The target was a polyketide cyclase from Actinomycetes.

Target sequence: MWKRYVRTAAWSSWAPQIRAVEAEAELRAGMRGRVVPVVGPGVDFVVEAVDHRARTWQWSVRMGPVRMRLWHGVRARMPSGTEAELRLDGPAPVVVAYAPLARRALRRLVRG

Starting minibinder sequence: PPPPSTFEEDEDGNMRLLQDVNLALTTEEQERRIMRFNRRLAMKQLRRLMRKKRAGKLSKKERAELKILIASMRIAARR

Predicted starting complex, target first:
């Protein structure tokens, strides 16, 4: 699961709203990129932090004048499986619009 | 209990939402509560932005926010 976050080319495999990612192949703190959605304008991003030991990362995204920050975490679930955590911080209309889509994407991510 | 969510006003007076999304610890009942809560928040935000639109008071950022919100609600309605 963690590798599917780290490999930016893999994002479209679990996030059906993503057609492509224009960025370096692997997540790195400070990297910039652009998500090309299936529908709508591109979304610019900056990766703020990546912690491979804790399996956490944070990034910010922009769509014109709208910005949102996202925190991701991955934990192993005993005896098997994975927990995915996501925290959204942004304008209330944007967060409430995105949260259901994020939940759907995360379910695909944890299922492999 | 409902998912952890915090409605906050930032330093510029904008309404912000900090919301946790966690898949591994939710039951079907919790999922229904989360979706119901989210729908209520979405409607609240829609009403707020539409009032400002009718009054001619939407900022450029708020127009973009409204467009994003309406699009998400149309997708949800088709389901």
């Amino acid at each position: 699961m963690w590798k599917r976050y780290v490999r930016t080319a893999a994002w479209s495999s679990w996030a059906p709203q993503i057609r492509a990612v224009e960025a370096e192949a692997e997540l790195r703190a400070g990297m910039r990129g652009r998500v090309v959605p299936v529908v709508g304008p591109g979304v610019d991003f900056v990766v703020e932090a990546v912690d491979h030991r804790a399996r956490t990362w944070q990034w910010s995204v922009r769509m014109g004048p709208v910005r949102m920050r996202l925190w991701h975490g991955v934990r192993a679930r005993m005896p098997s499986g994975t927990e995915a955590e996501l925290r959204l911080d942004g304008p209330a209309p944007v967060v409430v619009a995105y949260a259901p889509l994020a939940r759907r994407a995360l379910r695909r991510l944890v299922r492999g | 209990p409902p998912p952890p969510s915090t409605f906050e006003e930032d330093e510029d007076g904008n309404m912000r939402l900090l919301q946790d999304v966690n898949l591994a610890l939710t039951t079907e009942e919790q999922e229904r509560r989360i979706m119901r809560f989210n729908r209520r928040l979405a409607m609240k935000q829609l009403r707020r932005l539409m009032r400002k639109k009718r009054a001619g008071k939407l900022s450029k950022k708020e127009r973009a926010e409204l467009k994003i919100l309406i699009a998400s609600m149309r997708i949800a309605a088709r389901r």

All structures and binding effects described here were computed, and only experiments could confirm them.

## Trial 1: N22Q, S72K

N22Q with S72K was predicted to be strongly deleterious relative to the starting design, which remained the template. Binder Asn22 had grazed target Ala84, Glu85 and Arg103, and binder Ser72 had rested against target Ala97. The variant could not be placed reliably, leaving no new contacts to interpret. A charged lysine may have suited the nonpolar surface around Ala97 poorly, but neither mutation was tested alone.

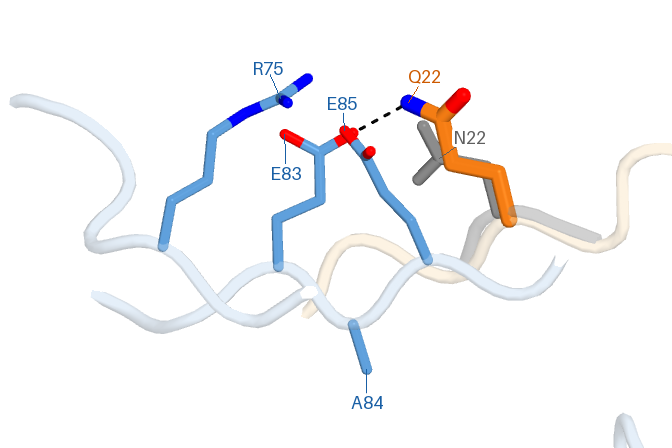
N22Q near target Arg75, Glu83, Ala84 and Glu85, with the old side chain gray, the new one orange and target residues blue. Throughout, dashed lines are the polar contacts of just the one model drawn; the discussion ignores those that don't recur across predictions.

## Trial 2: E31Q, L69A

The E31Q and L69A variant was predicted to bind worse and was dropped. Binder Glu31 had formed salt bridges with target Arg103 and Arg107, whereas glutamine hydrogen-bonded only to Arg103. Shortening binder Leu69 to alanine left it scarcely reaching target Pro93. Lost nonpolar contact may have contributed, though the two effects were not separated.

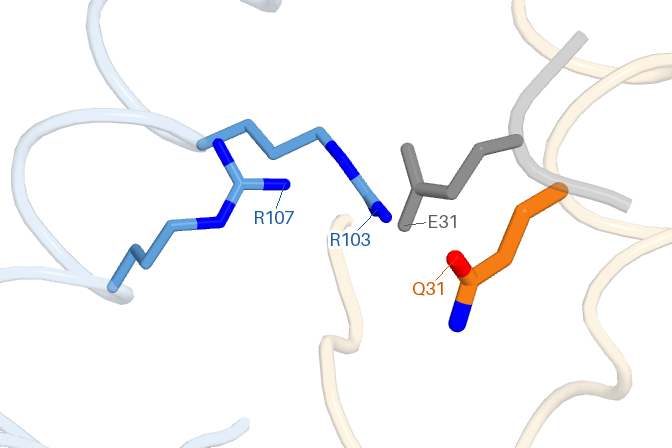
E31Q beside target Arg103 and Arg107.

## Trial 3: D20R, S72G

Predicted affinity increased with D20R and S72G, and this variant became the template. Binder Asp20 had paired with target Arg87; arginine instead formed a salt bridge with target Glu85 and lay against Glu83. Binder Gly72 retained little of serine's contact with target Ala97.

The binder's second strand also slid by two residues along the target strand, so that binder Gly13 replaced Met15 as the backbone partner of target Ala92. Arginine's attraction to the glutamates may have favored this register, although the glycine could also have contributed.

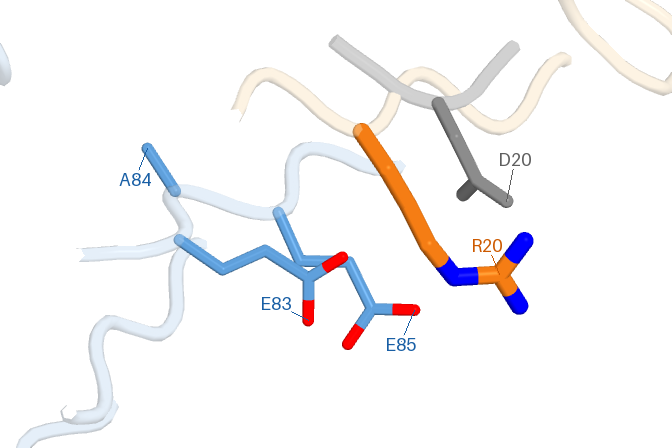
D20R near target Glu83, Ala84 and Glu85, with the old binder laid onto the new pose.

## Trial 4: E9W, L41I

E9W and L41I were predicted to be neutral together, so the template stood. Binder Trp9 met target Ala92 as glutamate had, and binder Ile41 preserved leucine's contact with target Val96. Neither the large ring nor the altered branching found a new partner.

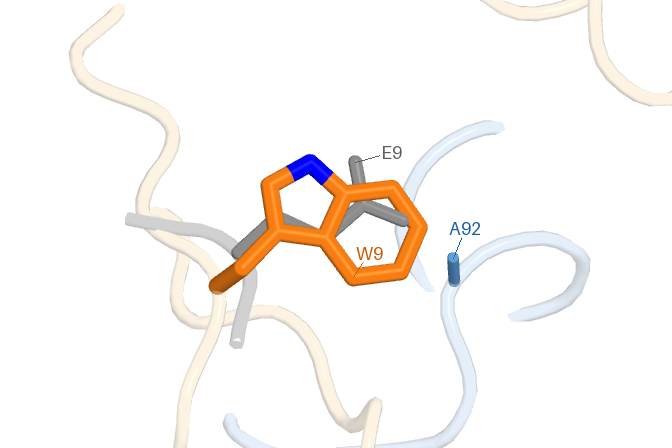
E9W beside target Ala92.

## Trial 5: L18I, L23R

L18I with L23R left predicted affinity about the same and was not retained. Binder Ile18, like leucine, lay across target Glu85 and Arg87. Binder Arg23 kept leucine's contacts with target Val110 and Arg111, lost Arg107 and added a hydrogen bond to the Arg111 backbone. Its long aliphatic stem probably stood in for leucine.

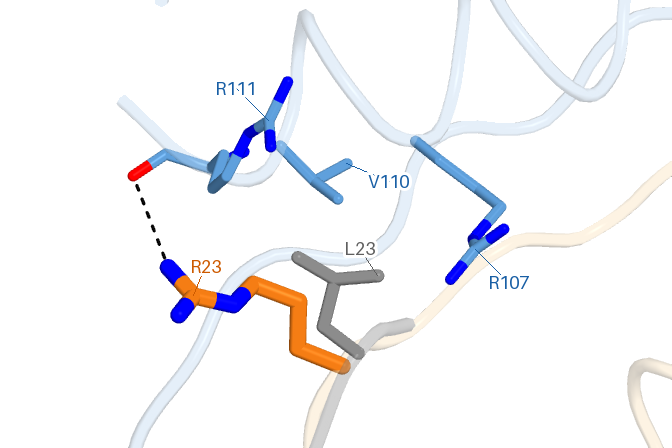
L23R among target Arg107, Val110 and Arg111.

## Trial 6: E31K, L69F

Combining E31K and L69F was expected to have little effect on affinity, and the template was kept. Binder Lys31 gave up both of glutamate's salt bridges and brought a like charge near target Arg107. Binder Phe69 covered target Pro93 as well as Ala97, which leucine already touched. Either the ring offset an electrostatic penalty, or the salt bridges contributed little.

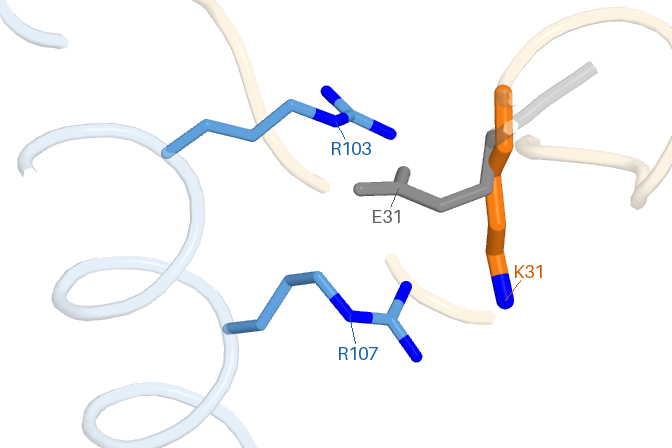
E31K near target Arg103 and Arg107.

## Trial 7: Q19N, A76L

The Q19N and A76L variant was a comparable predicted binder and was set aside. Binder Asn19 maintained backbone pairing with target Leu86 but lost glutamine's hydrogen bond and contact with Ala99. Binder Leu76 exchanged alanine's backbone hydrogen bond to target Arg104 for nonpolar contact with Pro100 and Leu101. Gains and losses may have balanced.

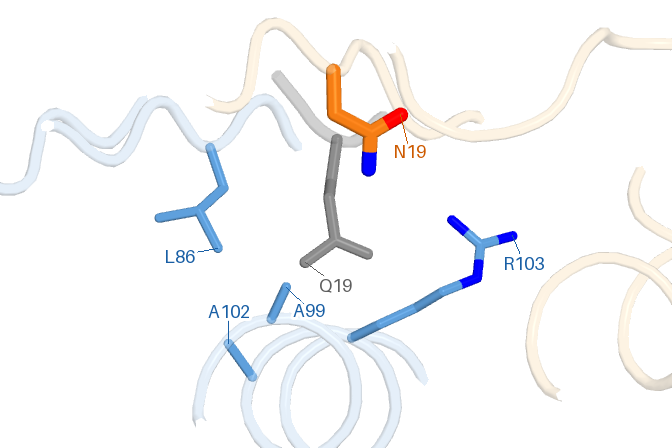
Q19N with target Leu86, Ala99, Ala102 and Arg103.

## Trial 8: E65M, G72M

E65M plus G72M was predicted to be neutral and was not carried forward. Binder Met65 added target Val94 to glutamate's contacts with Pro91 and Pro93. Binder Met72 settled against target Ala97, Tyr98 and Leu101, where glycine had hardly reached. There was evidently room for a long uncharged side chain, but losses elsewhere, including binder Leu41 against target Val96, may have cancelled any benefit.

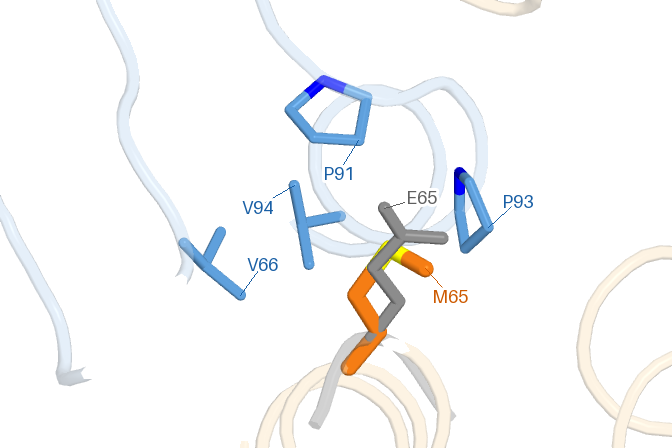
E65M near target Val66, Pro91, Pro93 and Val94.

## Trial 9: E9D, A76I

Predicted affinity held steady with E9D and A76I, leaving the template unchanged. The shorter binder Asp9 lost glutamate's contact with target Ala92. Binder Ile76 kept the backbone hydrogen bond to target Arg104 and added contact with Pro100, Leu101 and Arg104. As with leucine, extra bulk here came without a net gain.

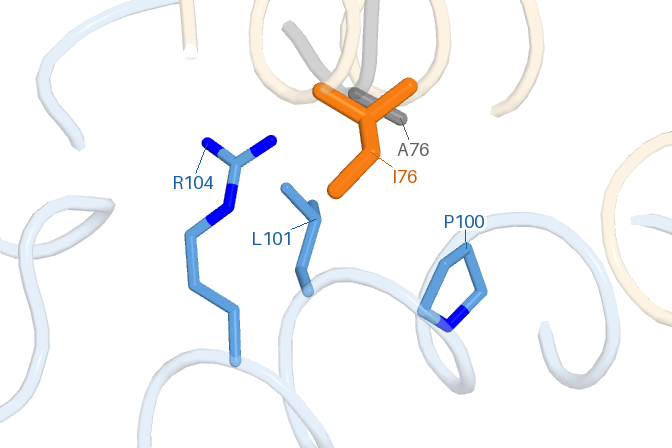
A76I beside target Pro100, Leu101 and Arg104.

## Trial 10: Q19N, R20N

With Q19N and R20N, the design was predicted to bind about as well as the template, which stayed. Binder Asn19 again lost target Ala99, while binder Asn20 touched target Glu83 but lacked arginine's salt bridge to Glu85. Backbone pairing with target Leu86 persisted, suggesting that the shifted register did not require that bridge.

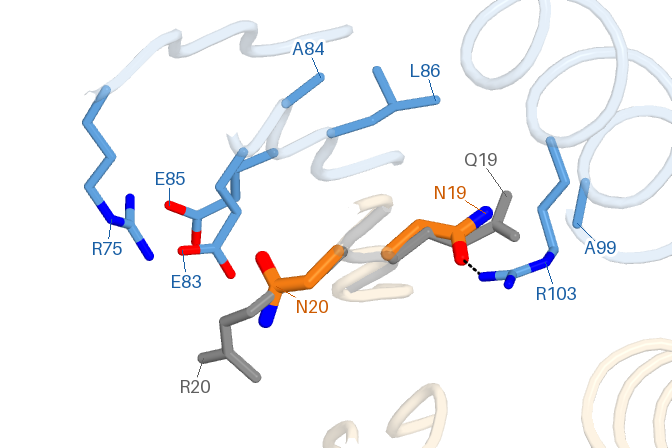
Q19N and R20N with target residues including Glu83, Glu85, Leu86 and Ala99.

## Trial 11: L25K, R78K

L25K and R78K made no appreciable difference to predicted binding and were dropped. Binder Leu25 had lacked a stable partner, and lysine only brushed target Met78. Binder Lys78 lost arginine's marginal contacts with target Val39 and Arg104. Both positions appeared peripheral.

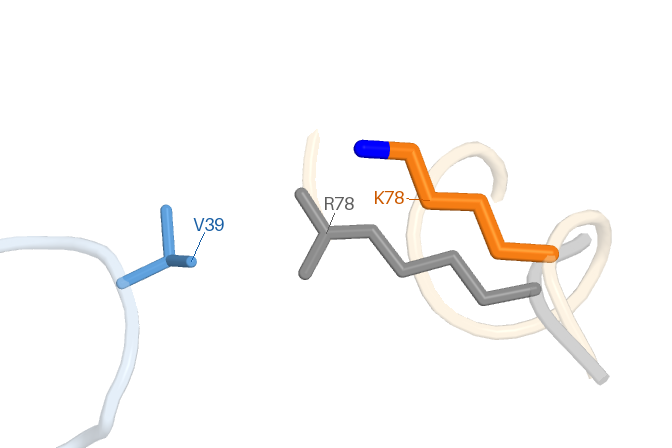
R78K near target Val39.

## Trial 12: E31Q, R48S

Pairing E31Q with R48S was predicted to be neutral, so neither was kept. Binder Gln31 still touched target Arg103 but formed no salt bridges, and binder Ser48 lost arginine's faint contact with target Pro93. The bridges again seemed dispensable. This pointed toward L69A as the liability in trial 2, although that trial used a different template.

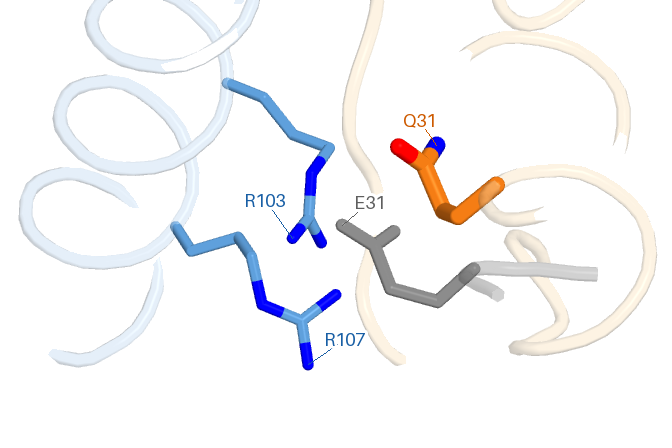
E31Q with target Arg103 and Arg107.

## Trial 13: G13I, L23W

G13I with L23W was expected to leave affinity similar and was not adopted. Binder Ile13 contacted target Asp89 and Gly90 but lost glycine's backbone pairing with Ala92. Binder Trp23 retained target Val110 and Arg111 while losing Arg107. Binder Pro2 and Pro3 also reached target Trp71, so contacts seemed redistributed without overall benefit.

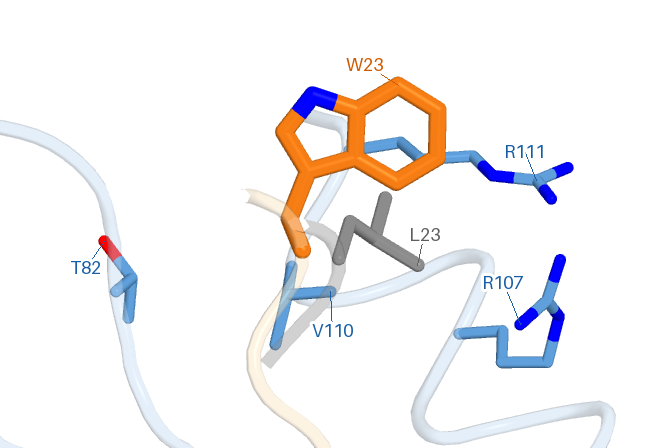
L23W among target Thr82, Arg107, Val110 and Arg111.

## Trial 14: K60F, I68T

The K60F and I68T variant roughly matched the template in predicted affinity and did not replace it. Binder Ile68 had spanned target Met63, Val66 and Val94, but the smaller threonine reached only Val94. Binder Phe60 leaned on target Pro65, which lysine had merely skimmed, and may have compensated.

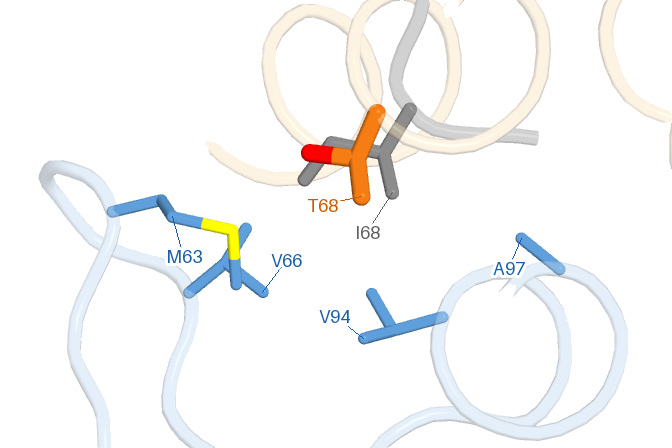
I68T near target Met63, Val66, Val94 and Ala97.

## Trial 15: E65L, I68V

Predicted affinity decreased with E65L and I68V, and both were discarded. Binder Leu65 kept glutamate's contacts with target Pro91 and Pro93 and added Val66. Binder Val68 lost target Met63 and Val66. Threonine had lost the same contacts in a neutral variant, so either binder Phe60 had compensated there or Leu65 carried its own cost here; the contacts did not settle which.

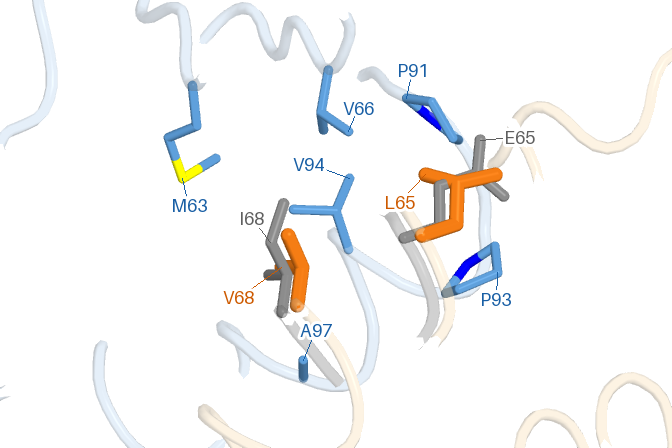
E65L and I68V with target Met63, Val66, Pro91, Pro93, Val94 and Ala97.

## Trial 16: A71L, R79Q

A71L and R79Q were predicted to be beneficial and entered the template. Neither original residue had held a stable target contact in the preceding template. Binder Leu71 now reached target Val39, while binder Gln79 hydrogen-bonded to target Arg104, which lost its bond to the binder's Ala76 backbone. Added hydrophobic contact and a neutral partner for the target arginine could each have helped.

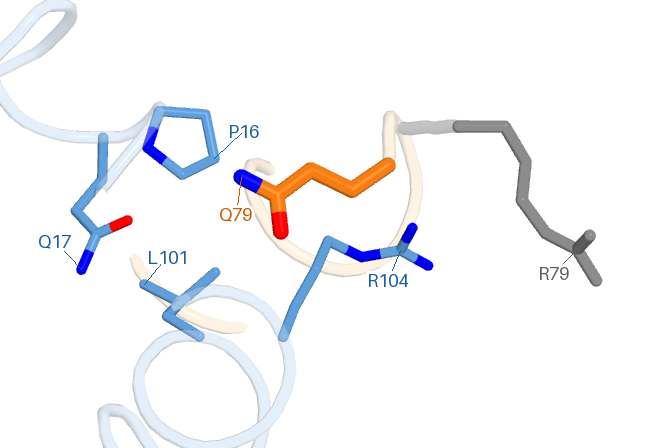
R79Q near target Pro16, Gln17, Leu101 and Arg104.

## Trial 17: I68E, Q79D

I68E with Q79D gave a poorer predicted binder than the new template and was rejected. Binder Asp79 replaced glutamine's hydrogen bond to target Arg104 with a salt bridge. Binder Glu68 kept target Met63 and Val94 and hydrogen-bonded to Tyr98, but lost Val66. The cost of stripping water from a carboxylate in this hydrophobic patch plausibly outweighed the new polar interactions.

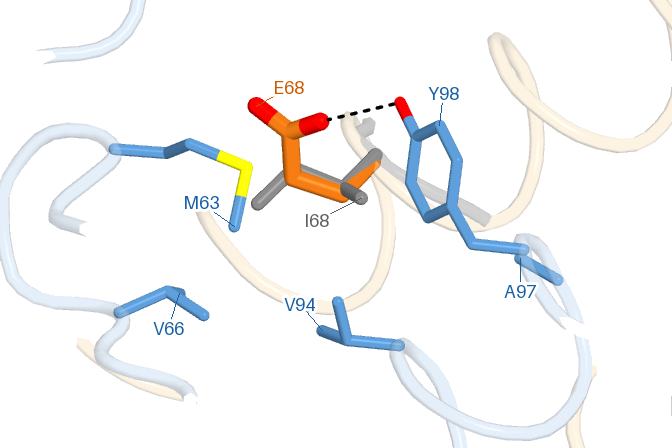
I68E among target Met63, Val66, Val94, Ala97 and Tyr98.

## Trial 18: F7Y, Q19M

F7Y and Q19M were expected to enhance affinity, and both were kept. Binder Tyr7 rested on target Val96, whereas phenylalanine had lacked a steady partner in the template. Binder Met19 preserved backbone pairing with target Leu86 and gave up glutamine's hydrogen bond to Ala99. Its side chain contacted target Leu86 and Ala102 in addition to Ala99 and Arg103. Flexible, nonpolar methionine probably suited this largely hydrophobic site between strand and helix, though the credit could not be divided.

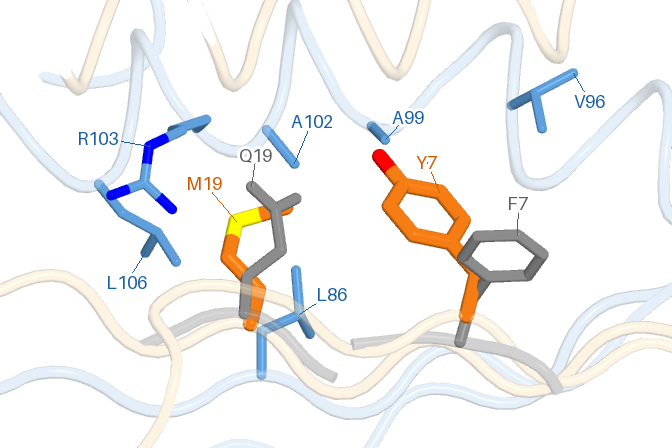
Q19M and F7Y with target Leu86, Val96, Ala99, Ala102, Arg103 and Leu106.

## Final design and target preferences

The best design carried F7Y, Q19M, D20R, A71L, S72G and R79Q, and was predicted to bind far better than the start.

Final sequence: PPPPSTYEEDEDGNMRLLMRVNLALTTEEQERRIMRFNRRLAMKQLRRLMRKKRAGKLSKKERAELKILILGMRIAARQ

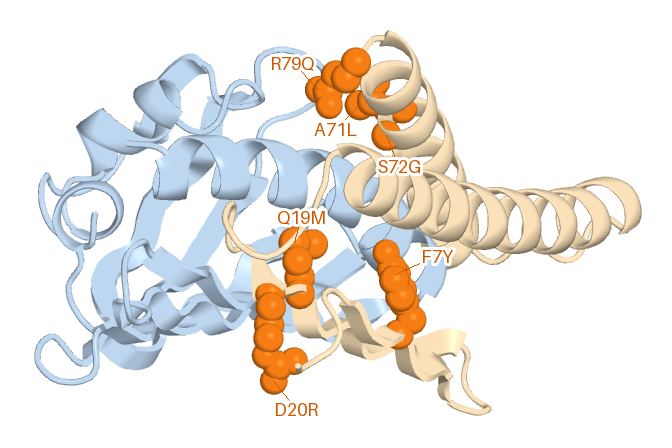
The final complex, with the target pale blue, the binder pale orange and side chains that differ from the start as orange spheres.

The predictions favored a binder strand whose residues 13, 15, 17, 19 and 21 paired through the backbone with target Ala92, Gly90, Leu88, Leu86 and Ala84. Nonpolar binder Met15, Leu17, Met19 and Val21 faced the adjoining target helix, while binder Arg20 complemented target Glu83 and Glu85, although asparagine was tolerated there.

They also favored broad coverage of the target's hydrophobic surface: binder Tyr7, Leu41 and Ala42 at target Val96, binder Ile68 across target Met63, Val66 and Val94, a large nonpolar residue at binder position 69, and binder Leu71 at target Val39. Glycine or methionine fitted binder position 72, and neutral, polar Gln79 suited target Arg104. Binder positions 9, 23, 31 and 76 accepted varied side chains.

Because mutations came in pairs, the features to avoid remained inferences: a charge at binder position 68 or 72, and shorter side chains at 68 or 69 without compensating contact nearby.